Mutating a nanobody against a molybdopterin synthase sulfur carrier subunit

The starting design is a nanobody that sits with its three binding loops, CDR1, CDR2 and CDR3, against the molybdopterin synthase sulfur carrier subunit of Brockia lithotrophica. Every structure and binding outcome here is computed by structure prediction rather than measured.

Target sequence: MSASSVRVRLFSAVAERVGAREVEVPYREGITVGEIRSALAERYPEARDLWEVSAFAVDEAYASDEDPVSPGSLVAVIPPVSGG

Starting nanobody: EVQLQASGGGFVQPGGSLRLSCAASGYTSSRYAIGWFRQAPGKEREFVSAIIVGRGDRTYYADSVKGRFTISRDNSKNTVYLQMNSLRAEDTATYYCAPLSVRSGLFDAEEYDYWGQGTQVTVSS

This is the structural model for those sequences.
């Protein structure tokens, strides 16, 4: 059995808006970071203003929307640091 | 080992422009993430802009610089650029470039052990 979902770790304001520190997105062969971003934006509109502006990392490396995600990888959603 | 060198700073009048360069040595990957940060005297270092390069590019900007600064890259020269337009006195700072880390799960400059020398940008009439 292949993995059926992608684990997504949420941080900071994204985690607060969603109310969870980790969520899952259905996996399919060839899924990209951009498809995960879109799925999250559709499922969690309470953080709508954050999905487009957040950086996505796969297995502790920042990734572009065109990058594929492998089965068993951990995706992290990191919103921009405000203030400063 | 990867070393990043920021350059291109100088003195400029308000409304002027400068282009900073972040040159990498030993950087051979087609995937990377580099950020620009700045620090004025007596202030904490703050995020300015970032570029994430994978199969495509993704760019990020602090609200205070959106519409005025543009980050870009030229992989043939292993260099990331920060084009700074419409400069203001508040942009006066030492500017640094650094590889981005996800160790804390944040765009946080405090996670890096070595910043190297920055490049000074001074905006003054």
């Amino acid at each position: 059995m292949s993995a059926s979902s992608v684990r997504v770790r949420l941080f900071s304001a994204v985690a607060e808006r969603v109310g969870a520190r980790e969520v899952e997105v259905p996996y399919r062969e060839g899924i990209t970071v951009g498809e995960i971003r879109s799925a999250l934006a559709e499922r969690y509109p309470e953080a709508r203003d954050l999905w487009e502006v957040s950086a996505f990392a796969v297995d502790e490396a920042y990734a572009s929307d065109e990058d594929p995600v492998s089965p068993g990888s951990l995706v992290a959603v990191i919103p921009p640091v405000s203030g400063g | 080992e990867v070393q990043l060198q920021a350059s291109g700073g100088g003195f400029v009048q308000p409304g002027g422009s400068l282009r900073l360069s972040c040159a990498a040595s030993g950087y051979t990957s087609s995937r990377y993430a580099i950020g620009w940060f700045r620090q004025a005297p007596g202030k904490e270092r703050e995020f300015v802009s970032a570029i994430i390069v994978g199969r495509g590019d993704r760019t990020y900007y602090a609200d205070s610089v959106k519409g005025r600064f543009t980050i870009s890259r030229d992989n043939s020269k292993n260099t990331v650029y920060l084009q700074m337009n419409s400069l203001r006195a508040e942009d006066t700072a030492t500017y640094y470039c650094a590889p981005l880390s996800v160790r804390s799960g944040l765009f946080d400059a405090e996670e890096y052990d070595y910043w190297g020398q920055g490049t000074q940008v001074t905006v003054s009439s």

Residues are numbered sequentially along each chain, without an antibody numbering scheme. The binder's Ala33, Ile52, Leu100 and Val102 gather around target Tyr62. Binder Arg31 forms a salt bridge with target Asp67, and binder Arg58 forms them with target Glu52 and Asp65. The backbone of binder Arg55 and Gly56 hydrogen-bonds to target Ser64, while binder Tyr60, in the framework, lies along target Val53 to Ala55. Binder Phe107 rests on target Pro80 and Val81.

Each design below mutates the template, meaning the best design so far, and is compared with it. The starting design is the first template.

Would Gly105Ile, in CDR3, help or hurt the interaction with the target? It is predicted to help. Glycine only grazes target Ile78, whereas isoleucine settles against target Val81 and Ser82. Nearby, binder Ser104 gains contact with target Phe11 and binder Leu106 with target Pro80, although binder Tyr60 leaves target Ser54. The branched side chain probably adds hydrophobic contact and steadies the loop. This design becomes the template.

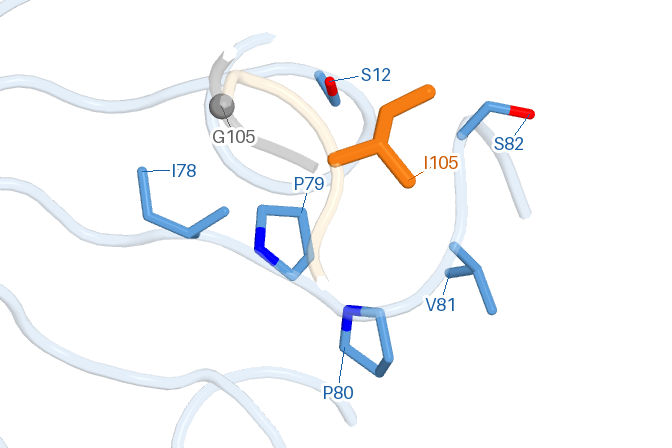
Gly105Ile near target Ile78, Val81 and Ser82, with the old binder laid onto the new pose, the old side chain in gray, the new one in orange and target residues in blue. Throughout, dashed lines are the polar contacts of just the one model drawn; the description keeps to bonds found in a majority of the models.

Does Arg58Glu, in CDR2, make this a better or a worse binder? A far worse one, by prediction. Arginine pairs with target Glu52 and Asp65 and hydrogen-bonds to the Glu52 backbone, despite lying near the like charge of target Arg37. With glutamate, no reliable bound pose emerges. Losing the salt bridges is a likely cause, and a negative charge facing acidic residues may add repulsion.

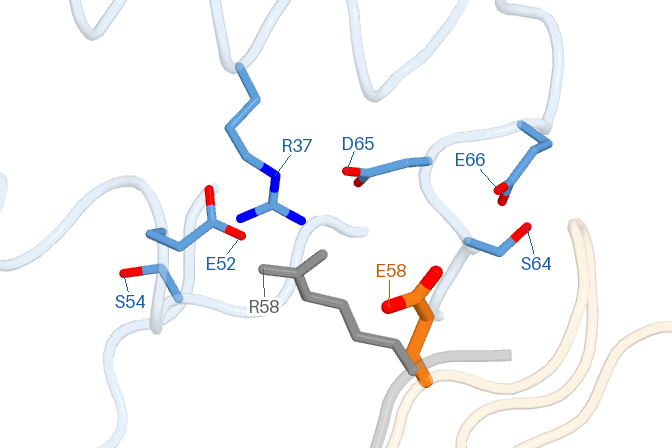
Arg58Glu laid onto the template's pose, near target Arg37, Glu52 and Asp65.

Does Arg58Ile make the binder–target association less stable? Yes, the modelled association becomes far less stable, and again the binder cannot be placed with confidence. Isoleucine is uncharged, so repulsion cannot be the whole explanation at this position. The common loss is arginine's pairing with target Glu52 and Asp65.

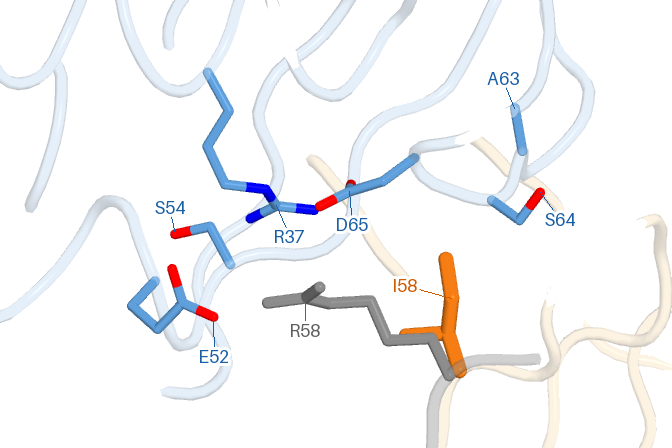
Arg58Ile laid onto the template's pose, near target Glu52, Ser64 and Asp65.

Would Ala33Val, in CDR1, help or hurt? It is predicted to hurt badly. Both side chains touch target Tyr62, but binder Arg31 now loses its hydrogen bond to that residue's backbone. Binder Val102 and Ser104 also part from target Ile78 and Phe11 respectively, while binder Tyr60 gains contact with target Val53 and Ser54. The space beside the tyrosine may be too tight for valine.

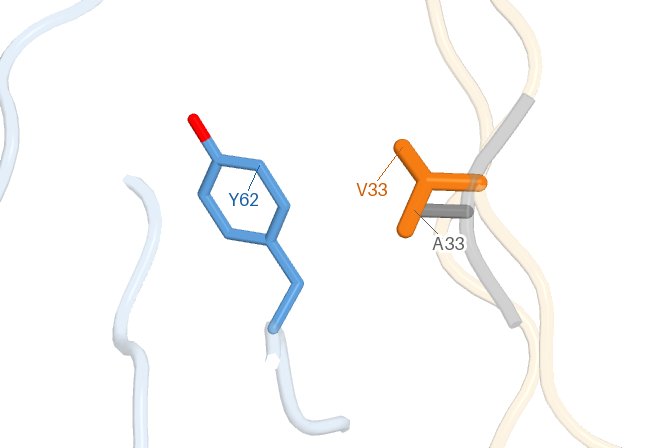
Ala33Val beside target Tyr62.

Is the nanobody a better or a worse binder with Leu100Gly, in CDR3? The prediction is a much worse binder. Leucine lies against target Tyr62, which glycine hardly reaches. Farther along the loop, binder Ile105 loses target Ser82 and binder Leu106 loses target Pro80. Removing the side chain probably leaves a gap by the ring and loosens CDR3.

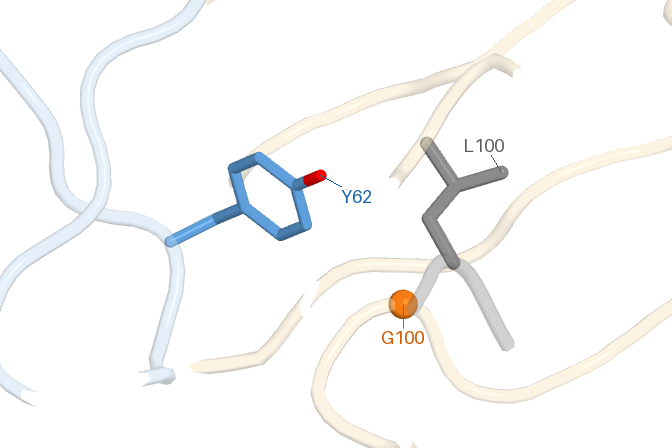
Leu100Gly beside target Tyr62.

Does Leu106Tyr, in CDR3, make the association less stable? Yes, the computed stability falls. Leucine nestles among target Ala55, Tyr62, Ile78 and Pro80, and its backbone hydrogen-bonds to that of target Pro79. Tyrosine gives all this up and touches Val81 instead. Binder Phe107 takes over contact with target Ala55 and Tyr62, but other CDR3 contacts disappear. The rigid ring seems to fit this largely hydrophobic pocket poorly.

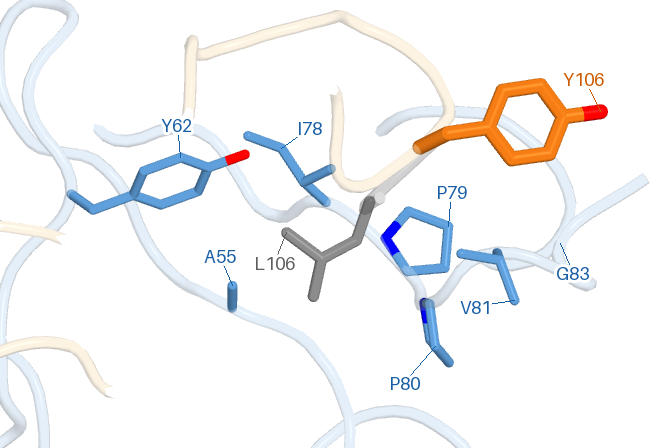
Leu106Tyr among target Ala55, Tyr62, Ile78, Pro80 and Val81.

Would Arg103Asn, in CDR3, help or hurt the interaction? Neither, really, as predicted binding is about the same. Both residues merely brush target Tyr62 and Ile78, so arginine's length and charge seem to contribute little here. The template keeps Arg103.

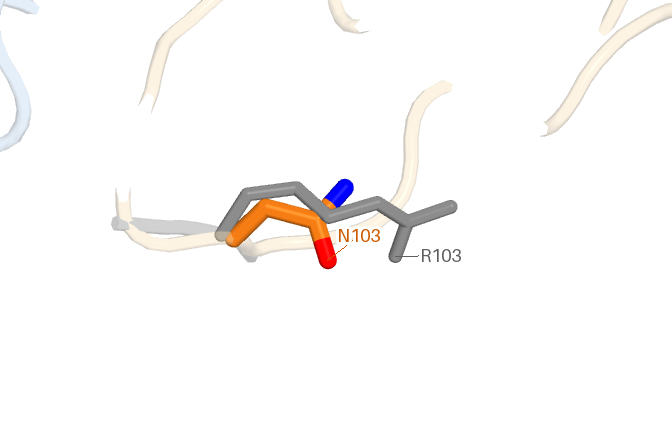
Arg103Asn, with no target residue close enough to be drawn.

Does Leu106Met turn this into a better or a worse binder? A better binder, in the prediction. Methionine keeps leucine's contacts with target Ala55, Ile78 and Pro80 and the backbone bond to Pro79. It also presses against target Ser54 and Pro79, leaving Tyr62 to binder Phe107. The gain comes even though binder Arg31 and Ser101 lose hydrogen bonds to target Tyr62 and binder Ile105 leaves target Ser82. A flexible, unbranched chain probably follows the pocket's shape more closely. The template now carries Gly105Ile/Leu106Met.

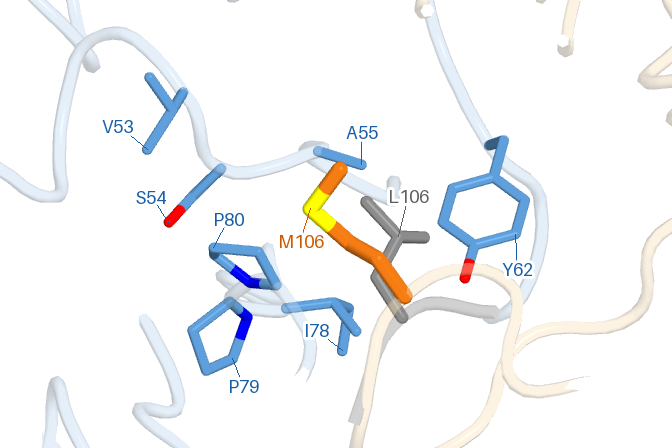
Leu106Met among target Ser54, Ala55, Tyr62, Ile78, Pro79 and Pro80.

Does Arg55Tyr, in CDR2, make the association less stable? Yes, it is expected to be much less stable. Tyrosine retains the backbone hydrogen bonds to target Ser64 and Asp67 and the contacts with Glu66 and Pro68, and it also leans on Asp67. These local contacts do not explain the drop. Elsewhere, binder Met106 loses its packing with target Ser54 and Pro79, though hydrogen bonds to target Tyr62 return.

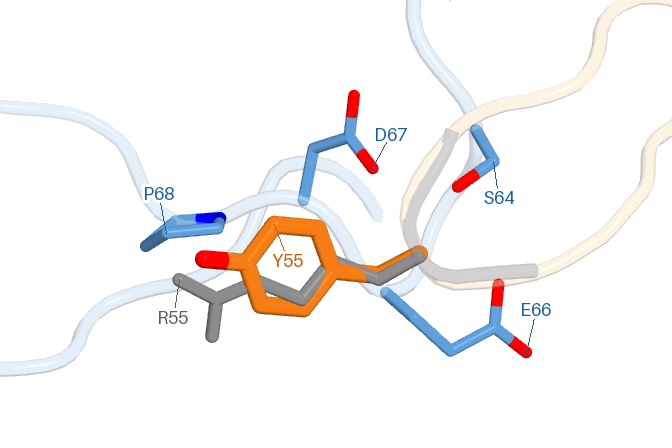
Arg55Tyr near target Ser64, Glu66, Asp67 and Pro68.

Would Ser104Val, in CDR3, help or hurt? It hurts predicted binding severely. Valine touches target Phe11 as serine does, but the backbone hydrogen bond to target Ser12 is gone. Binder Val102 also loses target Ile78, and binder Phe107 loses target Tyr62. New hydrogen bonds elsewhere do not compensate. Branching close to the backbone may bend the loop away from the shape that serine allows.

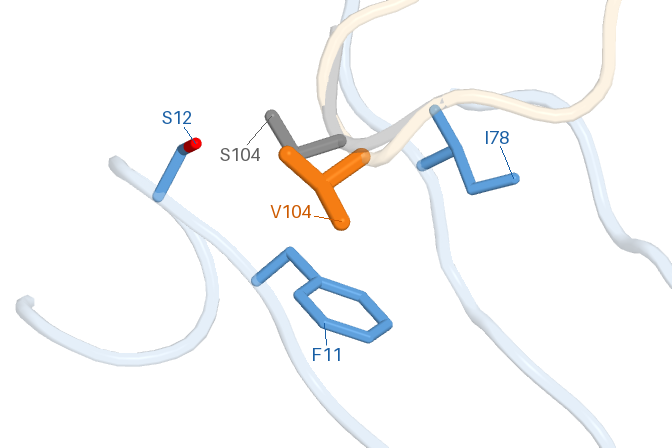
Ser104Val near target Phe11, Ser12 and Ile78.

On the template that carries Met106, does Arg103Asn make a better or a worse binder? Neither, since modelled binding stays comparable. Asparagine, like arginine, only skims target Tyr62 and Ile78. Binder Ser101 regains its backbone hydrogen bond to target Tyr62 without evident benefit, and the mutation is not carried forward.

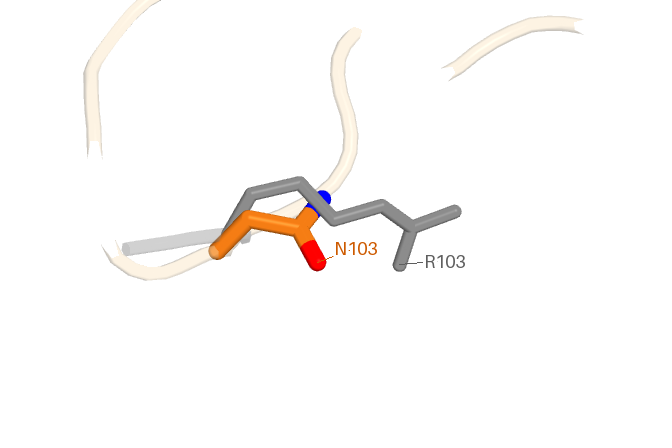
Arg103Asn in the Met106 template, with no target residue near enough to be shown.

Does Arg58Val destabilize the association? Yes, the predicted loss is large, and no trustworthy pose is found. Valine cannot replace the salt bridges to target Glu52 and Asp65 or the hydrogen bond to the Glu52 backbone. Together with glutamate and isoleucine, it suggests that this patch calls for a long, positively charged side chain.

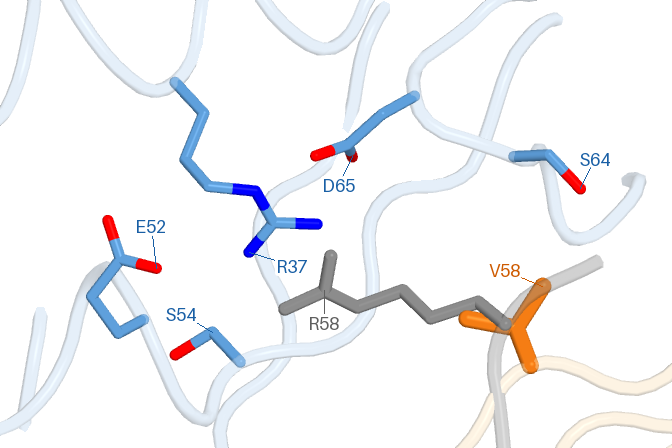
Arg58Val laid onto the template's pose, near target Arg37, Glu52 and Asp65.

Would Met106Trp help or hurt the interaction? It is computed to hurt a great deal. Tryptophan still touches target Pro79 and Pro80 but loses Ser54, Ala55, Ile78 and the backbone bond to Pro79. Binder Phe107 shifts from target Tyr62 to Val81. The double ring is probably too bulky to sit where methionine does.

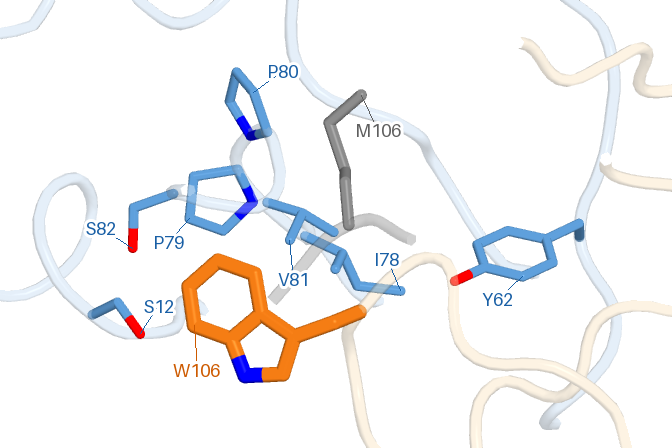
Met106Trp near target Ile78, Pro79, Pro80 and Val81.

Does Arg55Trp give a better or a worse binder? Neither, as the two are predicted to bind comparably. Tryptophan keeps the backbone bonds to target Ser64 and Asp67 and lies across Glu66, Asp67 and Pro68. Arginine's charge therefore seems dispensable. Tyrosine makes the same local contacts yet fares far worse, so these contacts cannot say which rings are tolerated. The template retains Arg55.

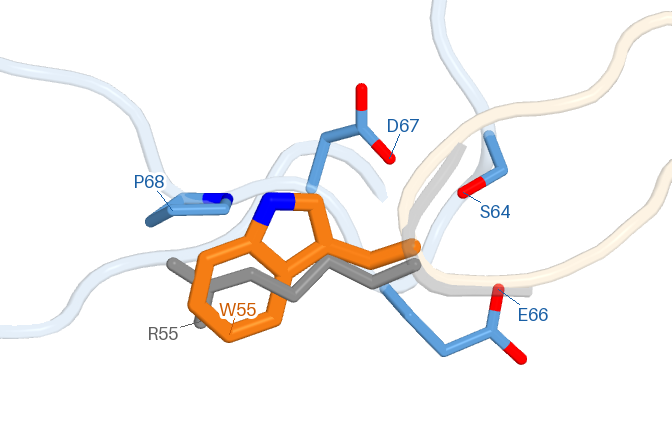
Arg55Trp near target Ser64, Glu66, Asp67 and Pro68.

Does Met106Pro make the association less stable? Yes, far less stable in the model. Proline touches only target Tyr62 and Ile78, and the backbone bond to Pro79 disappears. Binder Ser104 also loses its hold on target Phe11 and Ser12. Proline is short, lacks a backbone NH and restricts the chain, so it probably both underfills the pocket and distorts the loop.

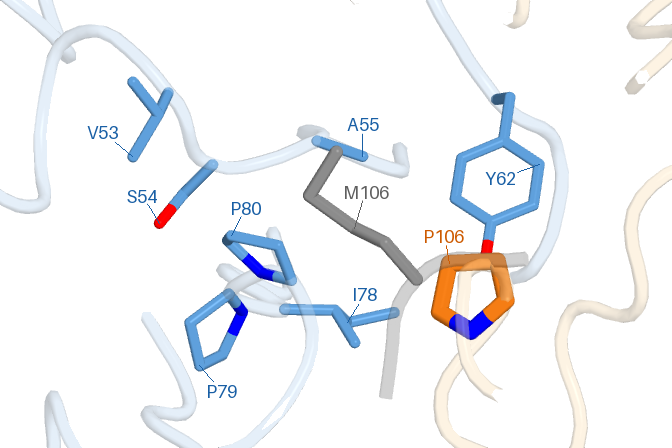
Met106Pro near target Ala55, Tyr62, Ile78 and Pro79.

Would Ile105Met help or hurt? The prediction is that it hurts greatly. Isoleucine rests on target Val81, whereas methionine leaves it and makes only glancing contact with Ser12 and Ile78. Binder Val102 loses target Ile78, and binder Phe107 loses target Tyr62. Since both glycine and methionine trail isoleucine, a stiff, branched shape seems to matter here, beyond hydrophobicity alone.

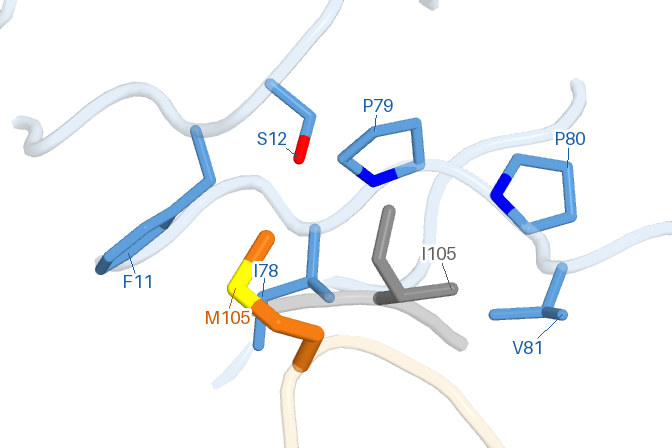
Ile105Met near target Ser12, Ile78 and Val81.

Is the result of Gly56Met, in CDR2, a better or a worse binder? A far worse binder is expected. Methionine keeps the backbone bond to target Ser64 and adds both a backbone bond and packing with Glu66. However, binder Arg55 loses its backbone bonds to target Ser64 and Asp67, and binder Ile52 parts from target Ala63. Glycine probably permits a loop shape that a side chain disturbs.

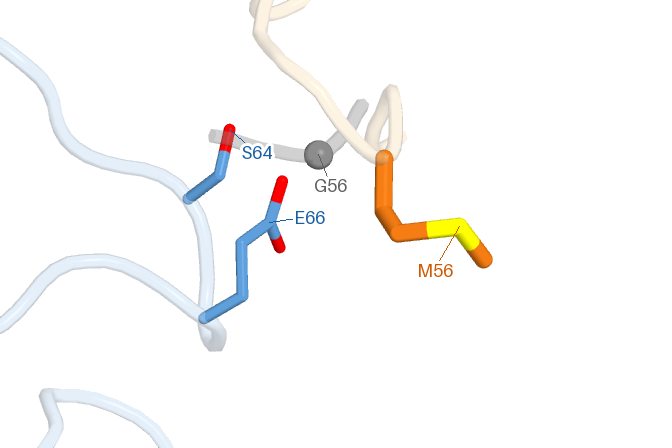
Gly56Met beside target Ser64 and Glu66.

Does Leu100Phe make the association less stable? Yes, predicted stability drops. Phenylalanine meets target Tyr62 as leucine does, but binder Phe107 loses contact with that tyrosine, while binder Arg31 gains a hydrogen bond to the backbone of target Ala61. The larger ring may crowd the site. With glycine also unfavorable, a medium-sized side chain appears to fit best.

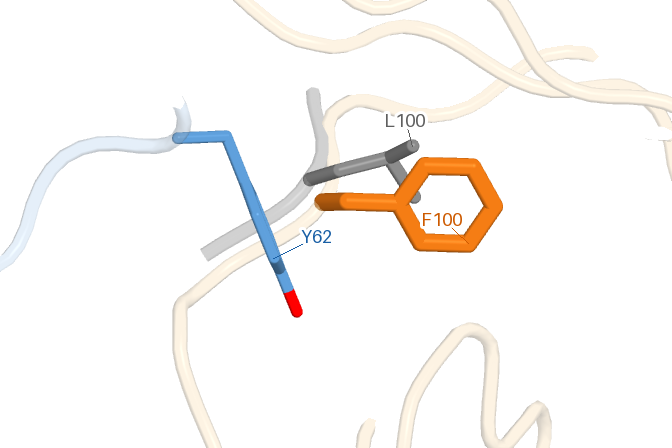
Leu100Phe beside target Tyr62.

Would Met106Phe help or hurt the interaction? It is predicted to hurt. Phenylalanine keeps target Ala55 and the backbone bond to Pro79, and takes over Tyr62 from binder Phe107. It gives up packing with target Ser54, Ile78, Pro79 and Pro80, and added hydrogen bonds from binder Arg31 and Ser101 do not make up the difference. Like the other aromatic rings, it seems to match the pocket less well than methionine.

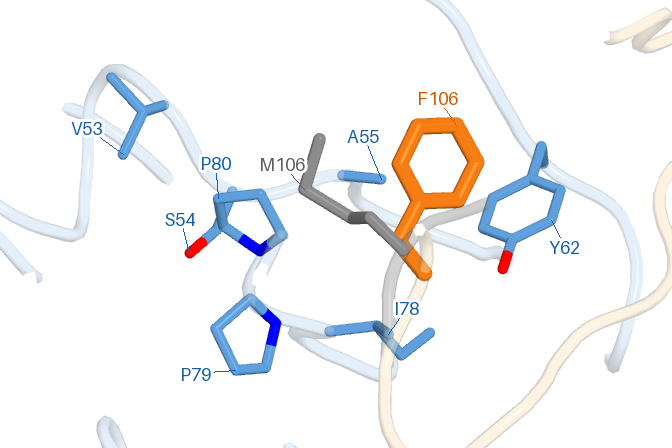
Met106Phe among target Ser54, Ala55, Tyr62, Ile78, Pro79 and Pro80.

The best design overall is Gly105Ile/Leu106Met. It is predicted to bind far better than the starting design, and its interface is modelled with confidence.

Final nanobody: EVQLQASGGGFVQPGGSLRLSCAASGYTSSRYAIGWFRQAPGKEREFVSAIIVGRGDRTYYADSVKGRFTISRDNSKNTVYLQMNSLRAEDTATYYCAPLSVRSIMFDAEEYDYWGQGTQVTVSS

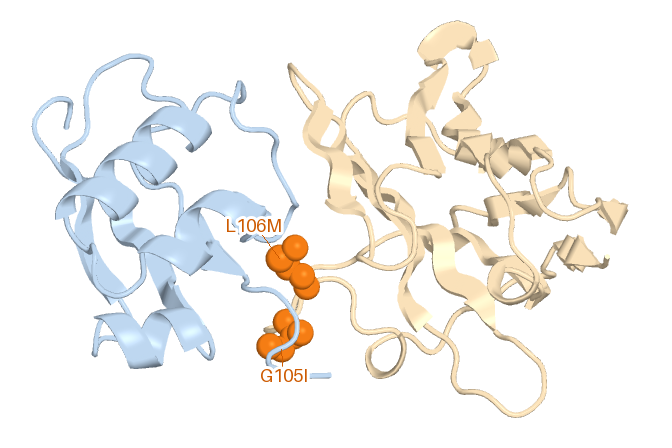
The whole final complex, with the target in pale blue, the binder in pale orange and the Gly105Ile/Leu106Met side chains as orange spheres.

Against this target, the predictions favor a binder that combines a charged anchor with closely fitted hydrophobic contacts. Binder position 58 supplies the anchor, with arginine reaching target Glu52 and Asp65. Position 106 does best with a flexible, nonaromatic chain, methionine ahead of leucine, lying among target Ser54, Ala55 and Ile78 to Pro80 while its backbone bonds to Pro79. Position 105 prefers branched isoleucine against target Val81. Around target Tyr62, the favored binder residues are small Ala33 and medium-sized Leu100, joined by Ile52, Val102 and Phe107, whose alternatives are untested. Binder Gly56 and Ser104 are best kept small, apparently preserving the backbone bonds that their loops make to target Ser64, Asp67 and Ser12.

The predictions argue against acidic or hydrophobic replacements at binder position 58, aromatic rings or proline at 106, glycine or methionine at 105, glycine or phenylalanine at 100, and added bulk at 33, 56 or 104. Position 103 accepts asparagine and position 55 accepts tryptophan, though not tyrosine, but neither swap brings a predicted gain. A new contact is best judged alongside what its neighbors lose.